Editing a minibinder against PilM

The target is the PilM protein from Enterobacterales, possibly a single domain of it: MTHWMMVFMVGLLTLTLVPPRHTEMNALSTQTTEAQAQAVATVSYINQINDTLYTHPQNDGVVDIAKPVFPLGPVNNLRTQGKTWVYQPDYPGLMNALINASLSSSLVGRVYNRQLFDHTGLSTGLMAPTSIPDGSIVYIN

The starting design is an 81-residue minibinder: FWKEFKKRQVEFREKTRDLVQKSPEIREKVFDLNIKKDRIVNRLRLKDLKTSDEKEKERIQRKVEKVFNKYKKEVLKVLSS

Predicted structure:
């Protein structure tokens, strides 16, 4: 009796000392809904960019296509060295939503000190173009 | 299917994390393999979401499994070189 109650109490303390992922997501359902829509639109944008590049290859620059509706704010692209950087500001709830929409892809990350780190914190070894601000969320393709 | 696929991607990435980080060349090669795999899987997932035909869904999901298995073999080859 006392042993499993102590395990429960330690678990509660751990939850309060560690950022709550599940409870916080539920409490922010409105932002989560918009963040989910933003992430789905980001994936759709990437697919549209890749379809355009298949028929109209482009080595560098912005791929000029119609953008989906982005409820949290703009998403931009820049193609360089055979990779498309789809980037946006760190909107509330976006990183978690994008991880879910991408099936936890290691191509989803964040720019820190001009380097791209994946969403688990590992360096990708890629240097971000200067036009992409530090702190930006990136889904590279 | 897709929840399990996400779990398999995470498990493989965690198992290979330290080896991928051994050198800049290995990181770059694995990153390019990740791009190649993701482009194919994302297209297949979109097709899976648009169809209501269960036979077509099964065909797409088998193709995703084949793509992911090939990707894993390619990554392990890079890590062993």
């Amino acid at each position: 009796m006392t042993h499993w109650m102590m395990v429960f109490m330690v678990g509660l303390l751990t939850l309060t000392l560690v950022p709550p992922r599940h409870t916080e997501m539920n409490a922010l359902s409105t932002q989560t809904t918009e963040a989910q829509a933003q992430a789905v639109a980001t994936v759709s944008y990437i697919n549209q960019i890749n379809d355009t590049l298949y028929t109209h290859p482009q080595n560098d620059g912005v791929v000029d296509i119609a953008k989906p509706v982005f409820p949290l704010g703009p998403v931009n692209n820049l193609r360089t060295q055979g990779k498309t950087w789809v980037y946006q500001p760190d909107y509330p709830g976006l990183m978690n939503a994008l991880i879910n929409a991408s099936l936890s892809s290691s191509l989803v990350g964040r720019v820190y000190n001009r380097q791209l780190f994946d969403h688990t914190g590992l360096s990708t070894g890629l240097m971000a173009p200067t036009s992409i601000p530090d702190g930006s969320i990136v889904y590279i393709n | 299917f897709w929840k399990e696929f996400k779990k398999r991607q995470v498990e493989f990435r965690e198992k290979t994390r330290d080896l991928v980080q051994k050198s800049p060349e290995i990181r770059e090669k694995v990153f390019d393999l990740n791009i190649k795999k993701d482009r194919i899987v994302n297209r297949l997932r979109l097709k899976d979401l648009k169809t209501s035909d269960e036979k077509e869904k099964e065909r797409i999901q088998r193709k995703v499994e084949k793509v992911f298995n090939k990707y894993k073999k390619e990554v392990l080859k890079v890590l062993s070189s």

Every structure and effect here is computational: a prediction, rather than a measurement, decides how each variant ranks.

What does F31I do in the binder's second helix, where F31 lies against target residues K83, L107, T124, L126 and I140? It is predicted to improve binding, and the variant becomes the parent sequence for further edits. Isoleucine keeps only the T124 and L126 contacts, while binder R39 and N42 gain contacts with target N50 and V43, respectively. The smaller side chain may let the helix settle differently.

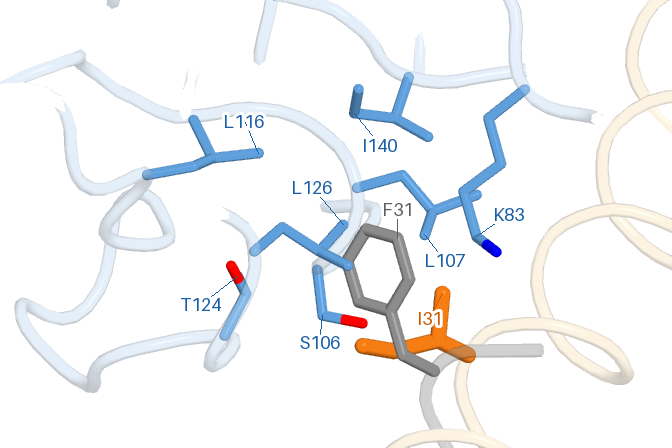
F31I, with the old side chain gray, the new one orange, and target residues including K83, L107, T124 and L126 blue. Here and below, any dashes link polar atoms that lie close in one sampled model; only those that persist from model to model count as bonds in the text.

What about V10A+R45Y, where V10 grazes target S104, and R45 touches target L103 and hydrogen-bonds to the backbone of N100 and A101? The ranking hardly moves, so neither edit is kept. A10 has no lasting contact, and Y45 rests on target A101 and L103, perhaps trading hydrogen bonds for packing of similar value.

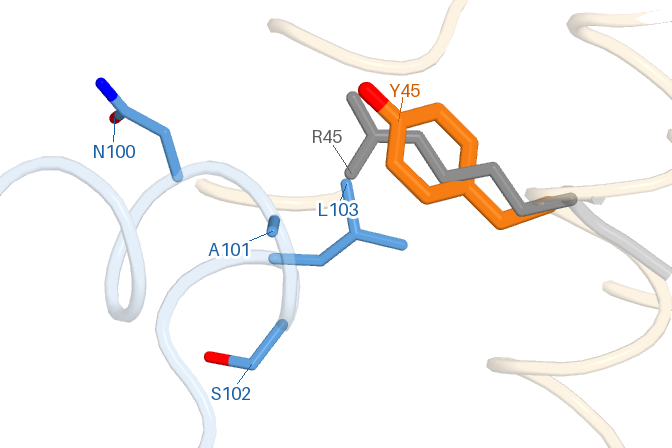
R45Y beside target N100, A101, S102 and L103.

Can E4P matter, when E4 makes no regular contact with PilM? The variant ranks better and is carried forward. Proline makes no regular contact either, and binder K6 loses its hydrogen bond to target N100, so the contacts do not explain the gain. Proline often suits the start of a helix, which may apply here.

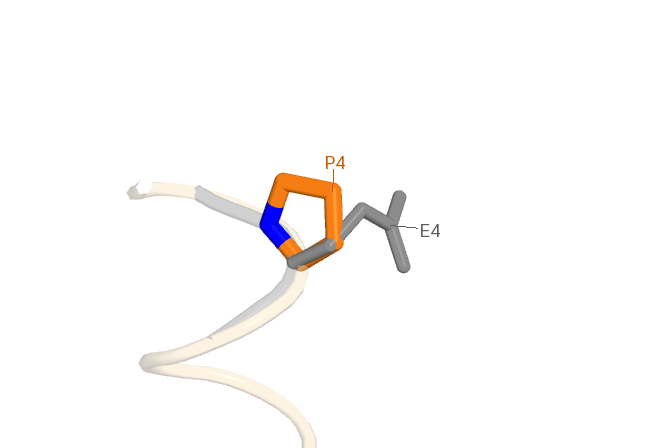
E4P, with the old binder laid onto the new pose and no target residue close enough to draw.

How does K3H+R45Y fare, with K3 off the interface and R45 still holding target N100, A101 and L103? The pair is computed to be favorable and joins the parent sequence. H3 stays off the interface, and Y45 again meets target A101 and L103. Since R45Y was earlier part of a neutral pair, neither edit can take sole credit.

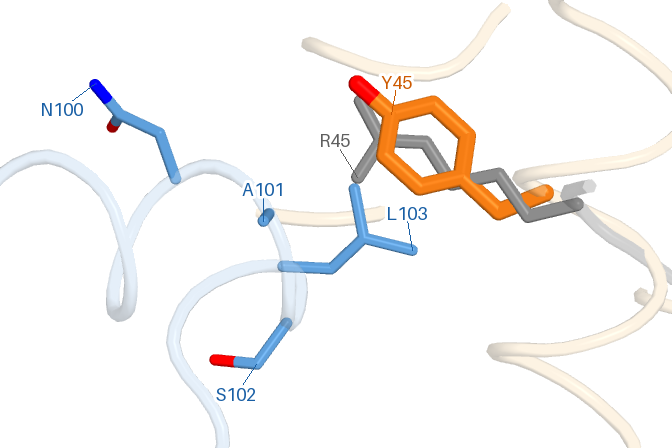
R45Y against the target stretch from N100 to L103.

What happens with N34Y, which replaces an asparagine that hydrogen-bonds to target S106 and touches L107? It is predicted to diminish binding sharply and is dropped. Tyrosine lies along target S105, S106 and L107 and bonds to the S106 backbone. Those contacts do not explain the loss, though a rigid ring may be awkward so near this loop.

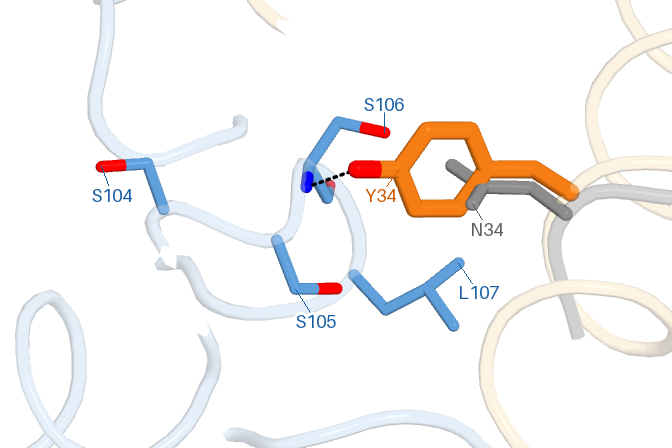
N34Y next to target S104, S105, S106 and L107.

What is the effect of D38L, given that D38 hydrogen-bonds to target S105 and Y139 and leans on L107? The variant ranks far worse, so D38 stays. The binder can no longer be placed reliably on PilM. Leucine resembles aspartate in shape but cannot accept hydrogen bonds from those hydroxyls, which suggests that they help anchor the complex.

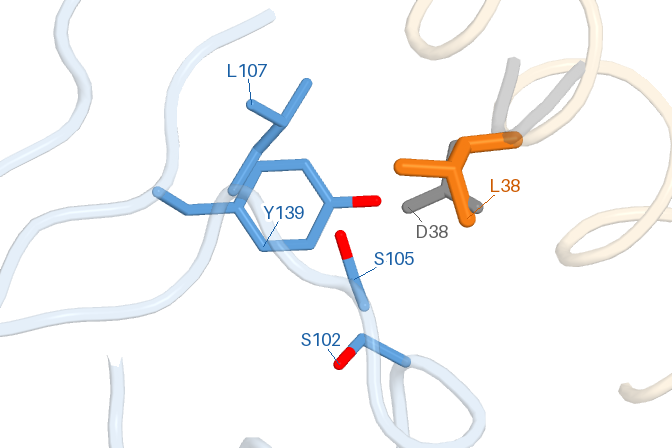
D38L among target S102, S105, L107 and Y139.

Where does Q9V+L46I land, when Q9 hydrogen-bonds to the backbone of target L103 and L46 touches target V43? It is predicted to boost binding, and both edits are kept. V9 sits against target S104, and I46 still meets V43. Binder K6 regains its bond to target N100, and binder I35 reaches target I140. A closer nonpolar fit is plausible, but the two edits cannot be separated.

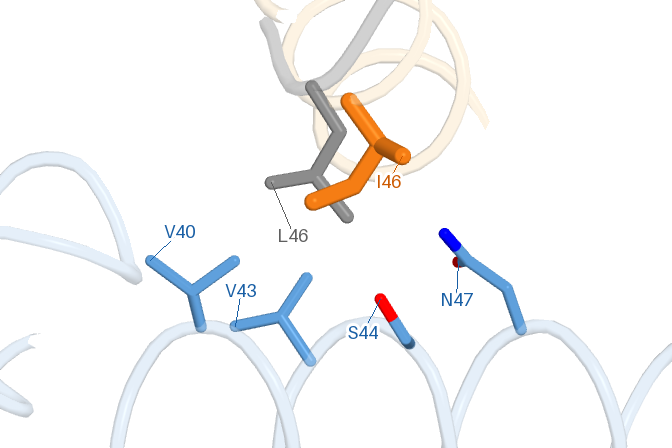
L46I with target V40, V43, S44 and N47.

What comes of K6M+Y45E, where K6 bonds to target N100, Y45 touches target A101, and both contact target L103? The pair is computed to be strongly unfavorable and is discarded. No dependable placement emerges. Methionine cannot replace lysine's hydrogen bond, and glutamate brings charge to a nonpolar patch. Either could matter, although losing the K6 bond was tolerated with E4P.

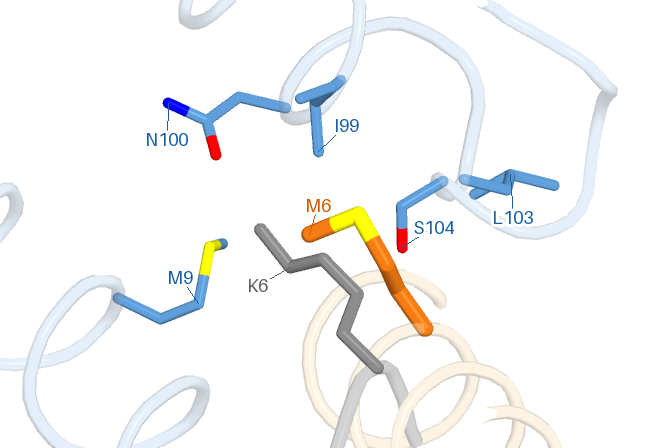
K6M near target M9, I99, N100, L103 and S104.

How about R27Y+N42L? R27 touches target T124 and bonds to its backbone, while N42 touches target V43 and hydrogen-bonds to Y139. This variant ranks far worse, leaving the parent sequence unchanged. Y27 preserves both T124 interactions, whereas L42 contacts target V43, S102 and Y139 without the hydrogen bond. Binder I31, I35 and D38 also lose some packing. The missing bond is a reasonable suspect, but R27Y may contribute.

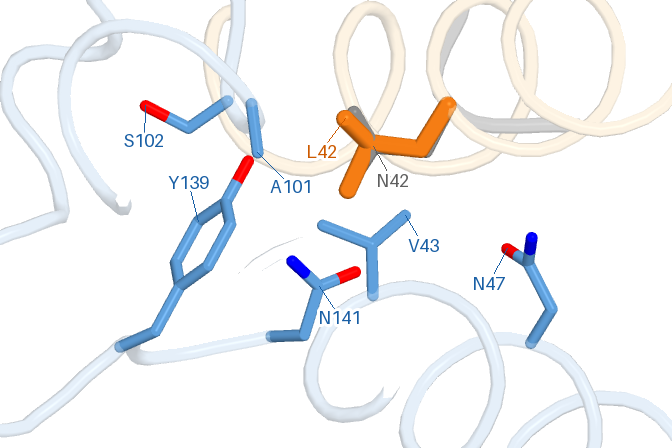
N42L surrounded by target residues including V43, N47, S102 and Y139.

Does I31V change anything, by shortening the side chain that rests on target T124 and L126? Predicted binding is about the same, and I31 stays. Valine only brushes target K83, L107, T124 and L126, suggesting that snug packing here is not essential.

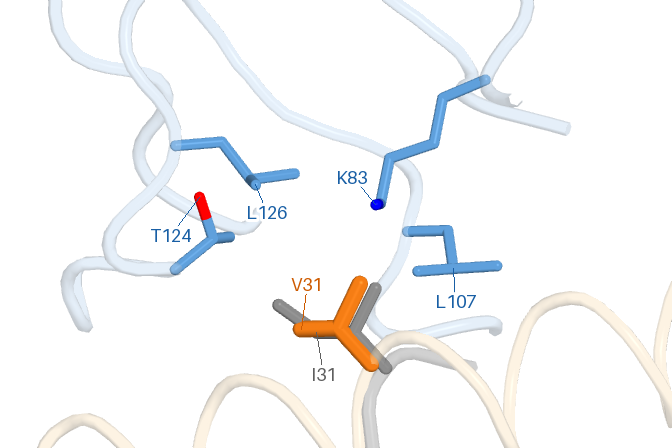
I31V facing target K83, L107, T124 and L126.

What does N42W do in place of the asparagine that meets target V43 and bonds to Y139? It is predicted to impair binding severely and is set aside. Tryptophan retains only the V43 contact, while binder F5 loses target L103 and binder R27 loses target T124. Bulk may disturb the fit, but both replacements at position 42 remove the Y139 hydrogen bond, pointing to a shared cause.

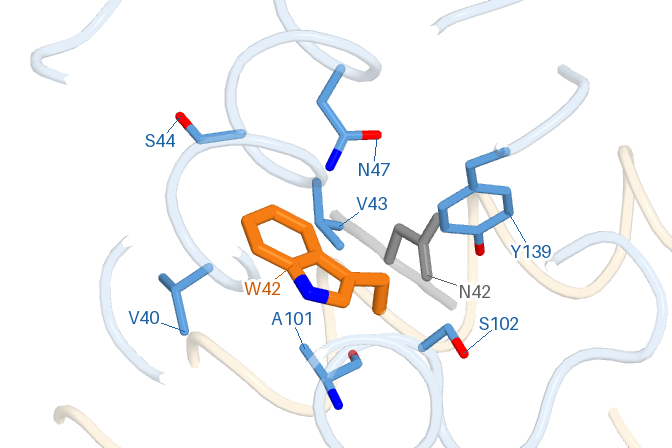
N42W amid target residues including V40, V43, N47 and Y139.

What follows from D32I, which removes a salt bridge to target K83? The edit is computed to be roughly neutral and is not adopted. Isoleucine finds no lasting partner, but binder E28 now pairs with K83. That neighboring acid, a helical turn away, probably compensates.

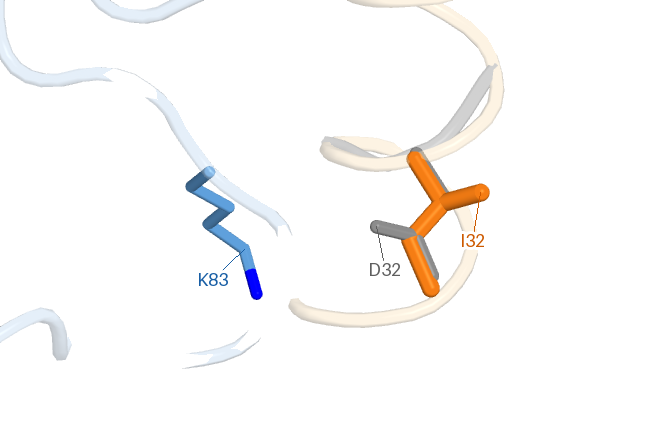
D32I beside target K83.

How does N34E compare with the asparagine that bonds to target S106 and touches L107? It ranks better and enters the parent sequence. Glutamate lies along target S105, S106 and L107, hydrogen-bonding to S105 and the S106 backbone. Elsewhere, binder Y45 gains target V40, though binder R27 and R39 lose bonds to the target backbone. Tyrosine reached the same loop residues, so glutamate's flexibility and added S105 bond may make the difference.

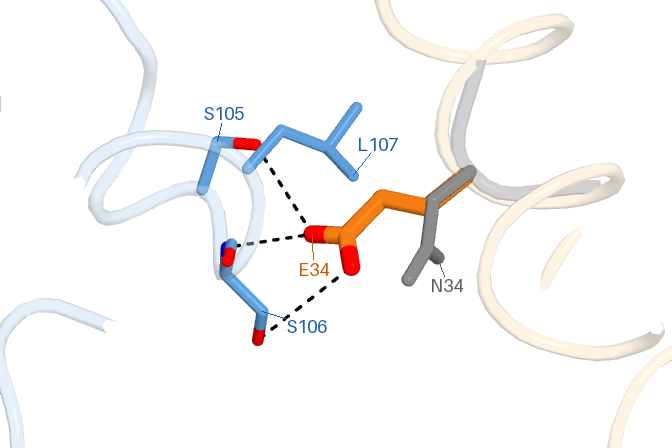
N34E alongside target S105, S106 and L107.

What about R39P, where R39 touches target N50 but sits near the positive charge of target R79? It is computed to be highly unfavorable, so arginine remains. Proline only skims target N47, N50 and N141, and binder E34, I35 and D38 lose some packing. A proline within this helix likely distorts it, outweighing any relief from charge repulsion.

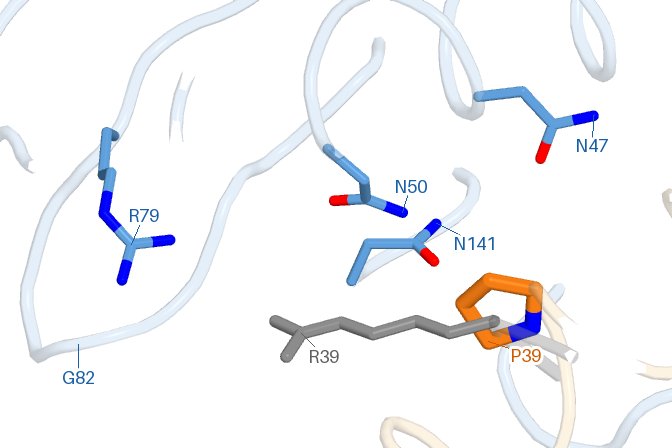
R39P with target N47, N50, R79, G82 and N141.

Does V67A register, at a third-helix position that does not engage PilM? The variant ranks about level with the parent sequence, which keeps V67. Alanine does not engage the target either, which probably explains the indifference.

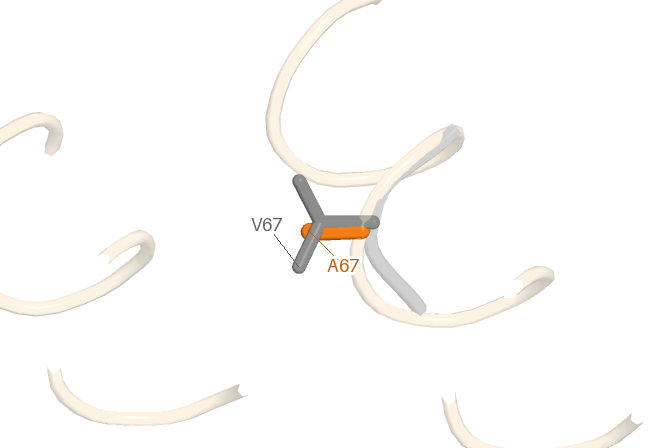
V67A, with no target residue near enough to show.

What happens when I31F restores the original residue in place of the isoleucine touching target T124 and L126? Predicted binding is essentially unchanged, and I31 is retained. Phenylalanine again reaches target K83, L107 and I140 as well, while binder I35 loses I140. Isoleucine's earlier advantage therefore seems to depend on the surrounding sequence.

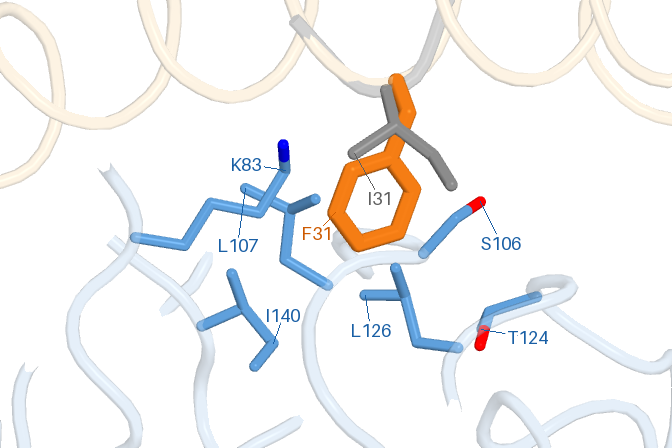
I31F among target K83, S106, L107, T124, L126 and I140.

The best design carries K3H+E4P+Q9V+F31I+N34E+R45Y+L46I and ranks far better than the start: FWHPFKKRVVEFREKTRDLVQKSPEIREKVIDLEIKKDRIVNRLYIKDLKTSDEKEKERIQRKVEKVFNKYKKEVLKVLSS

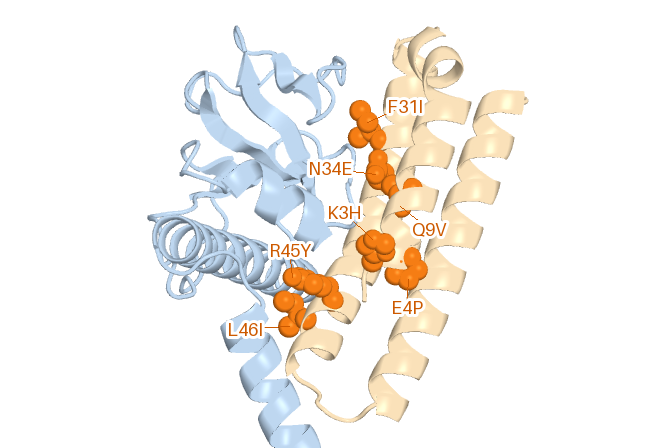
The whole final complex, with PilM pale blue, the binder pale orange, and side chains that differ from the start as orange spheres.

What does PilM want from a binder? The predictions favor an unbroken second helix with a polar center: E34 bonding to target S105 and S106, D38 to target S105 and Y139, and N42 to target Y139 and N47. Nonpolar packing flanks that center. On one side, binder I35 meets target L107 and I140, and position 31 accepts isoleucine, valine or phenylalanine. On the other, binder Y45, I46 and L49 together cover target V40, V43 and A101.

Near the binder's N terminus, aromatic W2 and F5 rest on target L103, while K6 and R13 hydrogen-bond to target N100 and the serine-rich loop, respectively. Binder R43 pairs with target D51, and either D32 or E28 can supply an acid for target K83. Several of these contacts were never tested individually.

The predictions argue against large or nonpolar replacements at binder positions 34, 38 and 42, proline at 39, and the combination K6M+Y45E. Around the target's serine-rich loop and Y139, they favor well-placed hydrogen-bonding groups over added bulk.